Designing a nanobody against a YlxR domain-containing protein

How can a few loops hold a surface where greasy side chains sit among charged ones? That is the problem posed by this site on the YlxR domain-containing protein of Bowdeniella nasicola. Burying nonpolar surface is generally favorable, but stripping water from a charge has a cost.

Every structure and effect here comes from computer prediction, and none from measurement.

The target sequence is: MSDVVHVPERTCVGCRTRAPRDQLIRFVLREGRACYDPQAAASGRGAWLHPDETCRQAALRNRGMSRAFRTQVLAIDEITQ

The starting nanobody is: QVQLQESGGGLVQTGGSLRLSCKASGRTDDIFLMAWSRQAPGKQREFVASIRVDRGSAYYSGSVKGRFTVSRDNAKETVYLQMNDLKPEDSAVYYCAAIVVILRGGILLIPEYWGRGTQVTVSS

The predicted pose of the binder on its target:
């Protein structure tokens, strides 16, 4: 008997542990801003974060968005697409 | 604000089954995840299971995987926890939580809302 479980995982920029992507919120980089991508469908490299205050604060302290995007991230915005 | 009401707890024998419900009401449009946690006396609250509200995908702690199933009814804004093959170590107060993600004016907010809990007791 075999179970096939293929769950795409991503690394949380706050706690730096892996989790199923559907349990994380996604951001994409647009013109120096981390844009929240609620549908997880926008093009480009994603940064992923557990939806909790602990991981949000950890990502701020460790500059997790800037590290994930390899550039200085100045703001968090809504995505328009 | 989101209000959560758990129901379905009770006393059940080892090997038995129980189904918990959690109804969400209020401003529910921005709920990202709904989750179940539990707390036994003298222990820290621990994650049990979660479900992505818009997609239905679920995640389980290792201690319950294969025995518990989380599901949803988005028309009623209710999530369920089907608990099978229950063991005495599953005895706890089970809490429902809703995790909301809001972006307003460039500020990311991730508020959590919790129910009052429902007691599950598994007898030997």
């Amino acid at each position: 008997m075999s179970d096939v479980v293929h769950v795409p995982e991503r690394t949380c920029v706050g706690c730096r542990t892996r989790a199923p992507r559907d349990q994380l919120i996604r951001f994409v980089l647009r013109e120096g801003r981390a844009c929240y991508d609620p549908q997880a469908a926008a093009s480009g490299r994603g940064a992923w974060l557990h939806p909790d205050e602990t991981c949000r604060q950890a990502a701020l302290r460790n500059r997790g968005m800037s590290r994930a995007f390899r550039t200085q991230v100045l703001a968090i915005d809504e995505i328009t697409q | 604000q989101v209000q959560l009401q758990e129901s379905g707890g009770g006393l059940v024998q080892t090997g038995g089954s129980l189904r918990l419900s959690c109804k969400a009401s209020g401003r529910t449009d921005d709920i990202f995840l709904m989750a179940w946690s539990r707390q036994a006396p003298g222990k820290q609250r621990e994650f049990v299971a979660s479900i992505r509200v818009d997609r239905g995908s679920a995640y389980y702690s290792g201690s319950v995987k294969g025995r518990f199933t989380v599901s949803r009814d988005n028309a009623k804004e209710t999530v369920y926890l089907q608990m099978n093959d229950l063991k005495p170590e599953d005895s706890a107060v089970y809490y429902c939580a809703a995790i909301v993600v809001i972006l307003r004016g460039g500020i990311l907010l991730i508020p959590e809302y919790w129910g009052r809990g429902t007691q599950v007791t598994v007898s030997s």

Numbering runs sequentially along each chain, without an antibody scheme. Every edit is in the binder, whose three binding loops are CDR1, CDR2 and CDR3. Each round modifies the current lead and is compared with it.

How would you classify the predicted effect of F to I at position 32, R to A at position 52 and S to V at position 57? Strongly affinity-reducing, with no reliable pose. In the lead, CDR1's F32 rests on target L24, I25 and P51, while CDR2's R52 and S57 hydrogen-bond with target D22, the arginine adding a salt bridge. A ring and two polar groups vanish together, so blame cannot be divided.

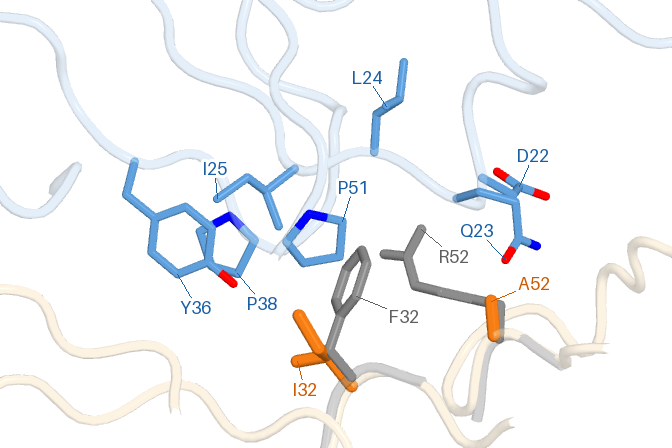
F to I at position 32 and R to A at position 52, overlaid on the earlier pose near target D22, I25 and P51, with old side chains gray, new ones orange and target residues blue. Each close-up shows one of several predicted models, with close polar atoms joined by dashes; the text follows the consensus of the predictions, so the two can differ.

If you try L to R at position 108, in CDR3, what do you anticipate? A steep predicted decline, with no dependable pose. The leucine lies against target F27 and R56. Arginine probably brings a positive charge into a nonpolar contact that already has one beside it.

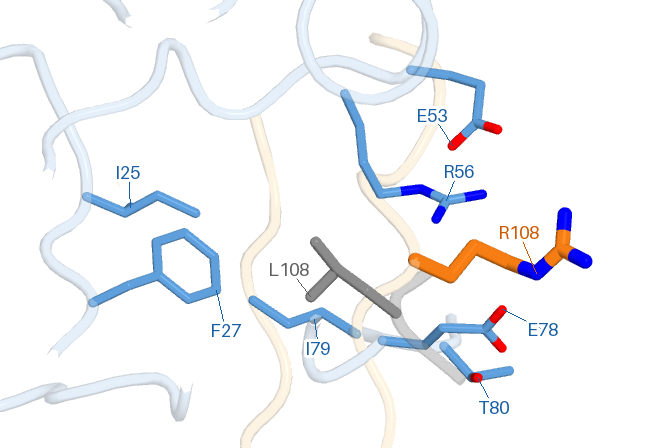
L to R at position 108, near target F27 and R56.

What follows from L to W at position 33, S to Y at position 50 and L to Y at position 108? Greatly reduced predicted binding, again without a trustworthy pose. CDR1's L33 only grazes the target, CDR2's S50 hydrogen-bonds to target Q23, and L108 covers target F27. Three added aromatic side chains may crowd the interface.

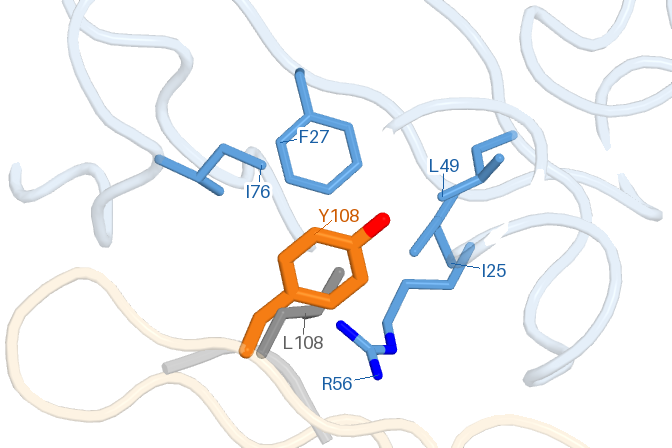
L to Y at position 108, near target F27, L49 and R56.

Is R to P at position 55, with G to A at position 106, an upgrade? No, it is a predicted downgrade. CDR2's R55 forms a salt bridge with target D22 and bonds to the backbone of target Q39, though it sits near the like charge of target R21. Proline merely packs on D22, and binder S50 loses its bond to target Q23. CDR3's A106 hardly touches anything. Either edit could constrain its loop unfavorably.

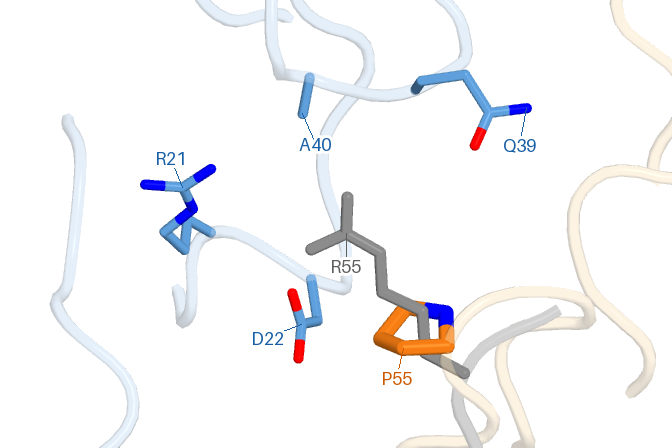
R to P at position 55, near target R21, D22 and Q39.

Would R to L at position 55, with E to R at position 112, strengthen the grip? Yes, greatly, according to the prediction, and this becomes the current lead. Leucine packs on target D22 and removes the like charge near R21, as proline does, but leaves the backbone freer. In CDR3, position 112 turns positive at the edge of target D52, and binder L103 now reaches target I76. Better charge matching is plausible, but neither edit is tested alone.

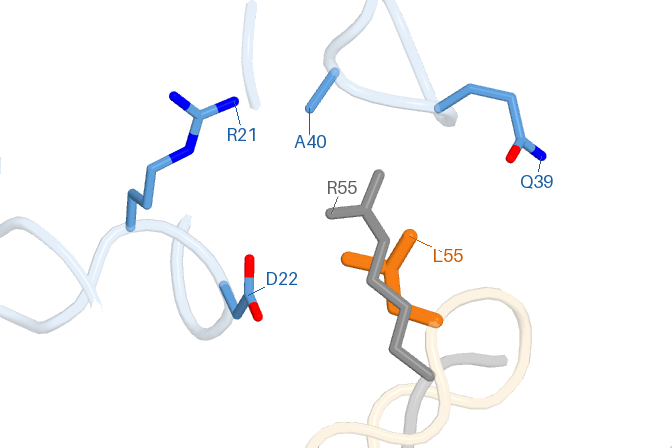
R to L at position 55, near target R21, D22 and Q39.

Is R to K at position 52 a gain, a loss or a wash? A predicted loss. The lead's arginine now hydrogen-bonds to the backbone at target D22 and P38, whereas lysine bonds at D22 and L24. Since the charge is unchanged, arginine's longer reach and forked tip seem to matter.

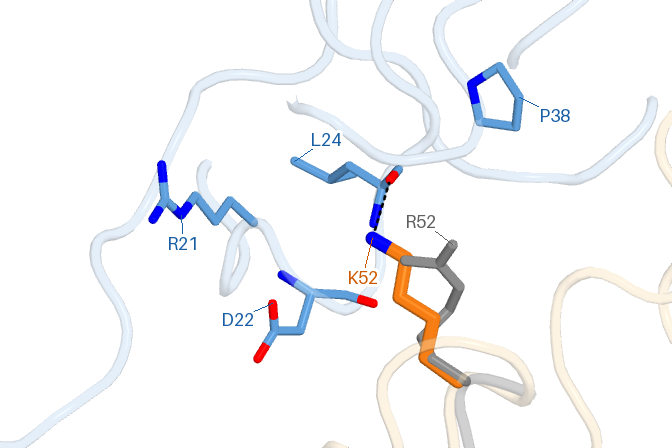
R to K at position 52, near target D22, L24 and P38.

How would you classify L to K at position 103, in CDR3? It is predicted to reduce affinity sharply. Leucine packs on target Y36, I76, D77 and E78. Lysine keeps Y36 and forms a salt bridge with D77, but the pose shifts and binder V101 leaves target I25. An exposed ion pair apparently cannot repay the lost packing.

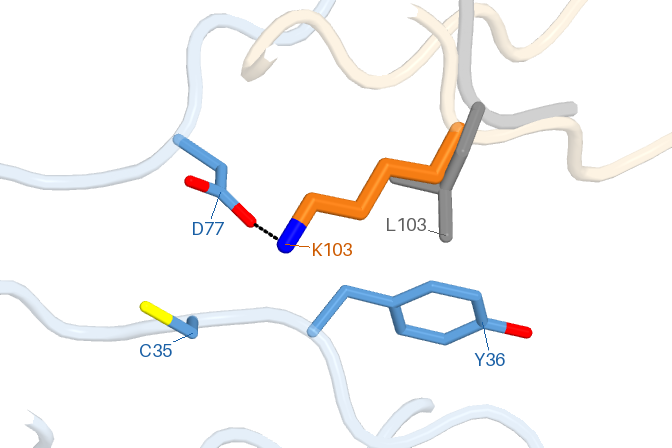
L to K at position 103, near target Y36 and D77, with the old binder overlaid on the new pose.

What do you anticipate from L to V at position 103, G to Y at position 106 and L to Y at position 108? A large predicted decline. Y106 gains a hydrogen bond to target R33, and Y108 keeps leucine's partners, but the shorter V103 retains only target Y36. That lost reach is one suspect among three edits.

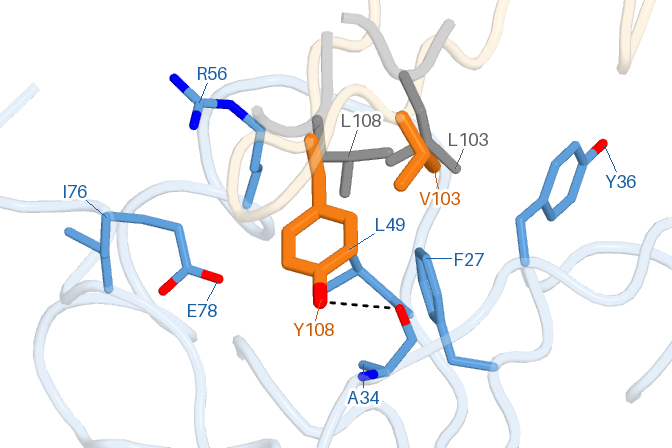
L to V at position 103 and L to Y at position 108, near target F27, Y36 and I76.

What is the consequence of S to R at position 57, Y to Q at position 59 and G to M at position 106? Much weaker predicted binding. R57 replaces serine's hydrogen bond to target D22 with a salt bridge, CDR2's Q59 still meets target Q23, and M106 only brushes the surface. Binder R52 loses its bond to target P38, so the new arginine may be disturbing its neighbor.

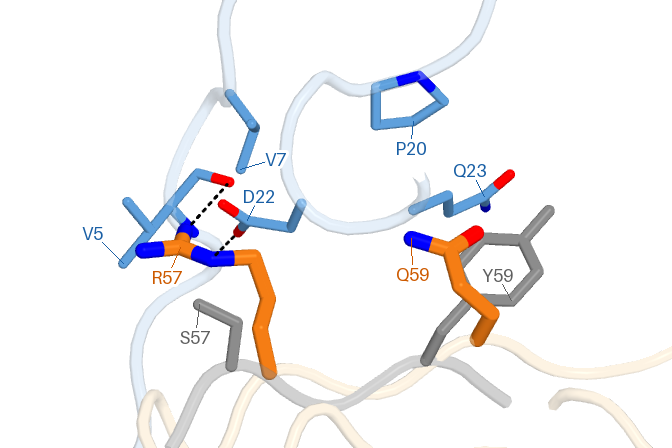
S to R at position 57 and Y to Q at position 59, near target V7, D22 and Q23.

Is L to I at position 33 an upgrade? Yes, a predicted upgrade, and it becomes the current lead. Leucine has no consistent target contact here, and isoleucine barely reaches target Q23 and P51. Binder I99 even stops packing on P51. The contacts do not explain this gain.

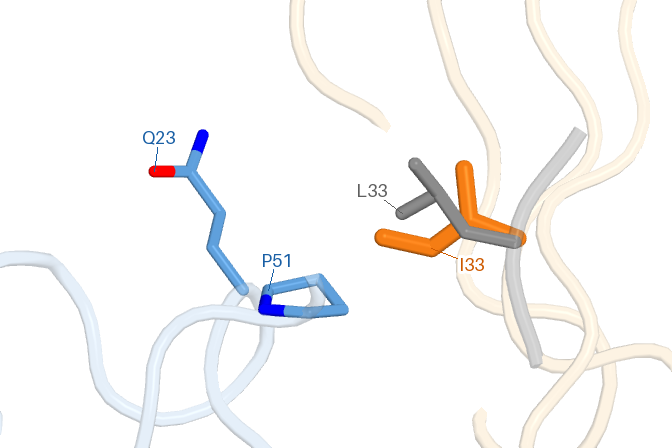
L to I at position 33, near target Q23 and P51.

Would S to A at position 57, Y to D at position 59 and L to I at position 103 strengthen the grip? No, the modelled grip weakens. I103 adds packing on target Y36, but A57 cannot hydrogen-bond to target D22, and D59 gives up tyrosine's packing on target P20 and Q23. The CDR2 losses may dominate, particularly with a new acid near the target's D22.

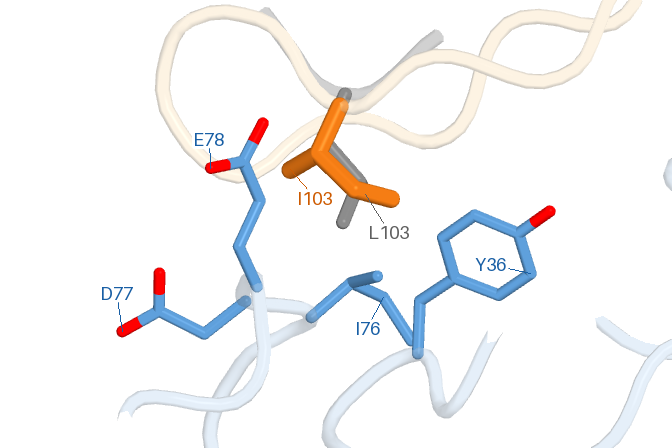
L to I at position 103, near target Y36, I76, D77 and E78.

Gain, loss or wash for D to A at position 54, R to S at position 104 and R to Y at position 112? A predicted wash, so the lead stays. CDR2's position 54 loses its hydrogen bond to target Q39, CDR3's position 104 remains out of contact, and Y112 gains a bond to the backbone of target P51. These effects may cancel, but a positive charge at 112 does not look essential.

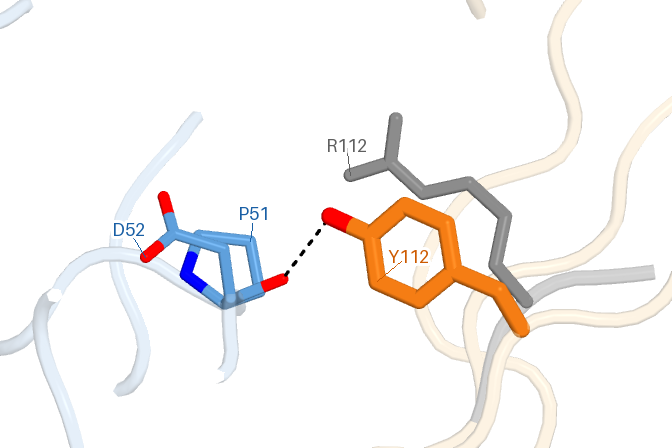
R to Y at position 112, near target P51 and D52.

How would you classify F to T at position 32 with L to F at position 103? Strongly affinity-reducing, by prediction. Threonine only skims the target where the ring packed on L24, I25 and P51. F103 meets target Y36 and I76 but leaves D77 and E78, and the pose shifts. Both nonpolar contacts are reshaped, so either could be responsible.

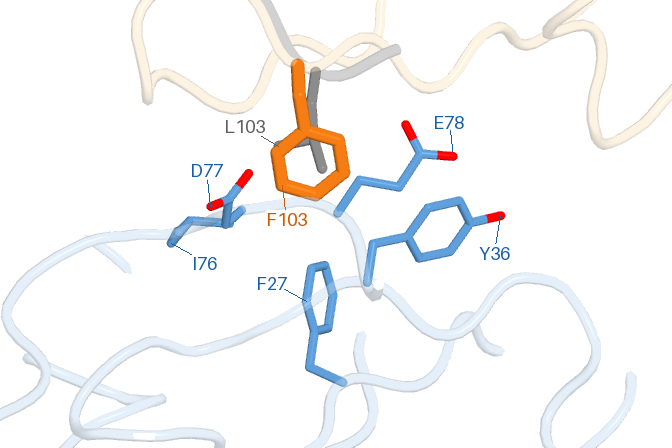
L to F at position 103, near target Y36, I76 and E78.

What do you anticipate from A to T at position 58, I to R at position 102 and L to I at position 103? A predicted improvement, and all three edits enter the current lead. Positions 58 in CDR2 and 102 in CDR3 make no steady contact before or after. I103 adds target Y36 to its packing, and binder G106 forms a backbone-to-backbone hydrogen bond with target I76. Isoleucine may seat the loop better, though its share is not isolated.

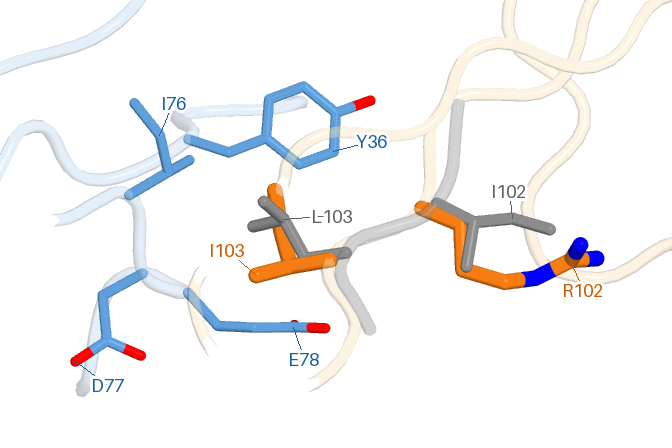
L to I at position 103 and I to R at position 102, with target Y36, I76, D77 and E78.

What follows from I to F at position 103? Greatly reduced predicted binding. The ring touches the same target residues, yet binder G106 loses its bond to target I76, R52 its bond to target P38, and I110 its packing on target I25. The extra bulk seems to unsettle contacts elsewhere.

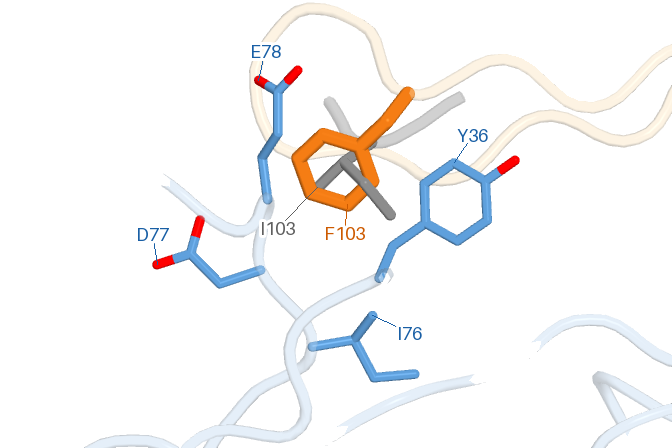
I to F at position 103, near target Y36, I76, D77 and E78.

Are F to Y at position 32, Y to H at position 59 and L to W at position 108 together an upgrade? No, they are a severe predicted downgrade, leaving no reliable pose. The hydroxyl at 32 may suit its largely nonpolar partners poorly, histidine offers target P20 and Q23 a smaller ring, and tryptophan may not fit against target F27 and I76.

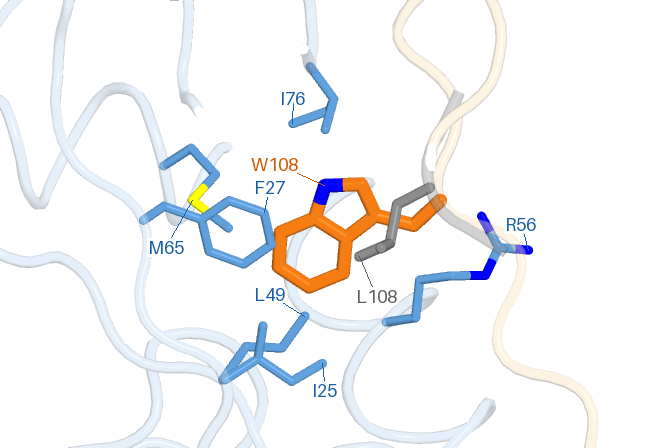
L to W at position 108, overlaid on the earlier pose near target F27, R56 and I76.

Would R to T at position 52 strengthen the grip? No, the predicted grip is far weaker. Threonine hydrogen-bonds to target D22 but cannot span to P38. The pose shifts, and binder I103 leaves target I76. As with lysine, losing arginine's two-point hold is a likely cause.

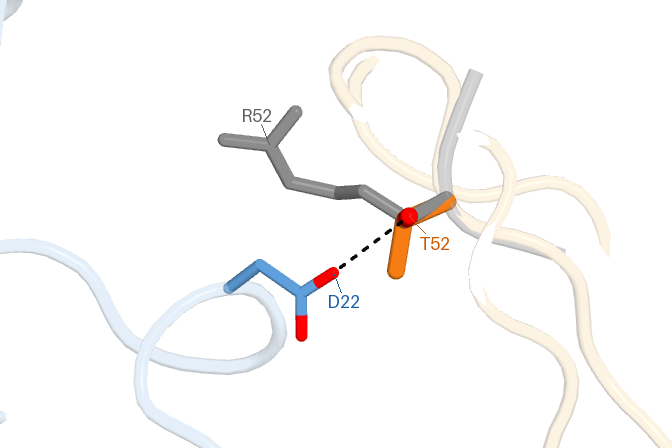
R to T at position 52, near target D22, with the old binder overlaid on the new pose.

Gain, loss or wash for R to K at position 52, I to S at position 107 and L to R at position 108? A heavy predicted loss, with no credible pose. CDR3's I107 only grazes target I76. The other two edits each fared poorly alone, and probably again disrupt the backbone bonds at 52 and the packing on target F27.

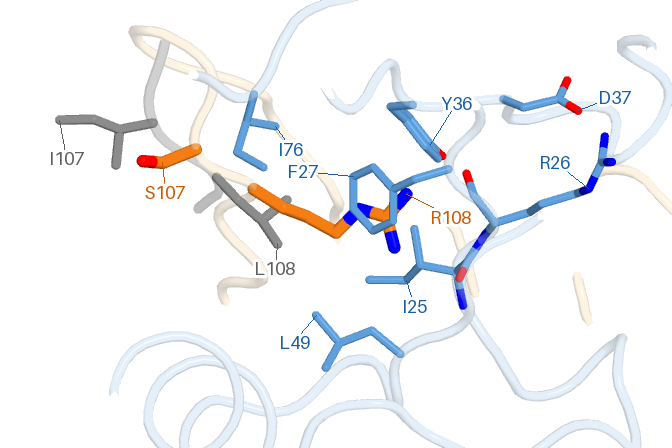
I to S at position 107 and L to R at position 108, overlaid on the earlier pose near target F27 and I76.

How would you classify Y to I at position 59 with I to Y at position 110? Predicted affinity falls sharply. I59 keeps target Q23 but loses P20 and D22. CDR3's Y110 gains hydrogen bonds to target E53 and R56 while leaving I25, and binder G106 loses its bond to target I76. The new polar contacts seem unable to offset those losses.

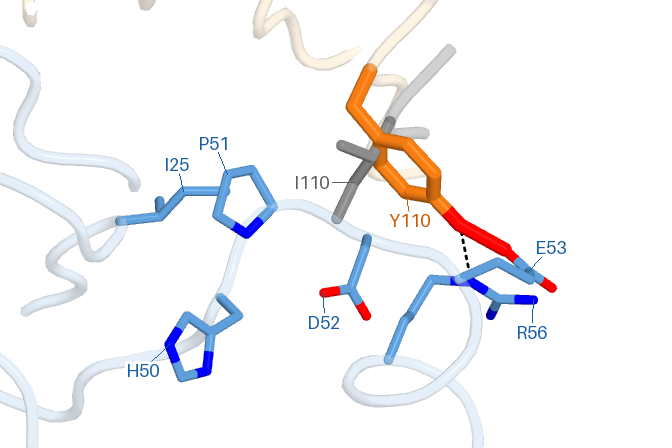
I to Y at position 110, near target I25, E53 and R56.

The best design is therefore the lead from round 14, with a confidently modelled interface and much stronger predicted binding than the start. It carries I33, L55, T58, R102, I103 and R112.

Its sequence is: QVQLQESGGGLVQTGGSLRLSCKASGRTDDIFIMAWSRQAPGKQREFVASIRVDLGSTYYSGSVKGRFTVSRDNAKETVYLQMNDLKPEDSAVYYCAAIVVRIRGGILLIPRYWGRGTQVTVSS

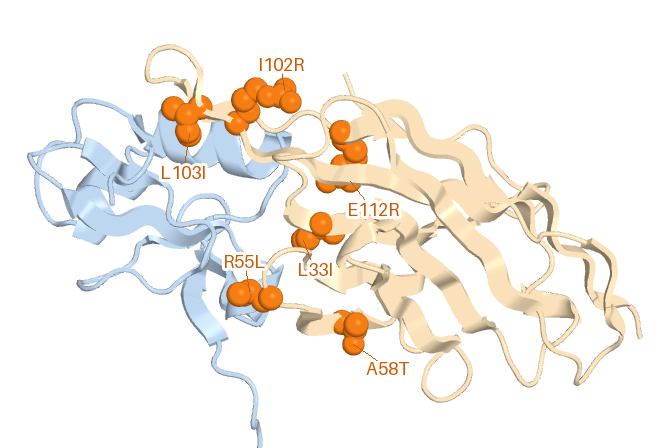
The final complex, with the target pale blue, the binder pale orange and side chains that differ from the start as orange spheres.

What, then, does this target want? The predictions favor medium-sized aliphatic side chains in CDR3: V101 on target I25 and Y36, I103 on Y36 and I76 through E78, L108 on F27, R56 and I76, and I110 on I25, P51, D52 and R56. Binder G106 adds a backbone bond to target I76, while F32 covers target L24, I25, Y36 and P51.

Around target D22, they favor binder R52 bonding to the backbone of D22 and P38, supported by L55, a small polar S57 and an aromatic Y59. Isoleucine is preferred at binder position 33, for unclear reasons.

Single edits argue against lysine or phenylalanine at 103, arginine at 108, and lysine or threonine at 52. Combined edits also caution against rings at 108 or 110 and against replacing F32 or Y59. Throughout, the predictions disfavor trading well-fitted packing for an extra salt bridge or hydrogen bond.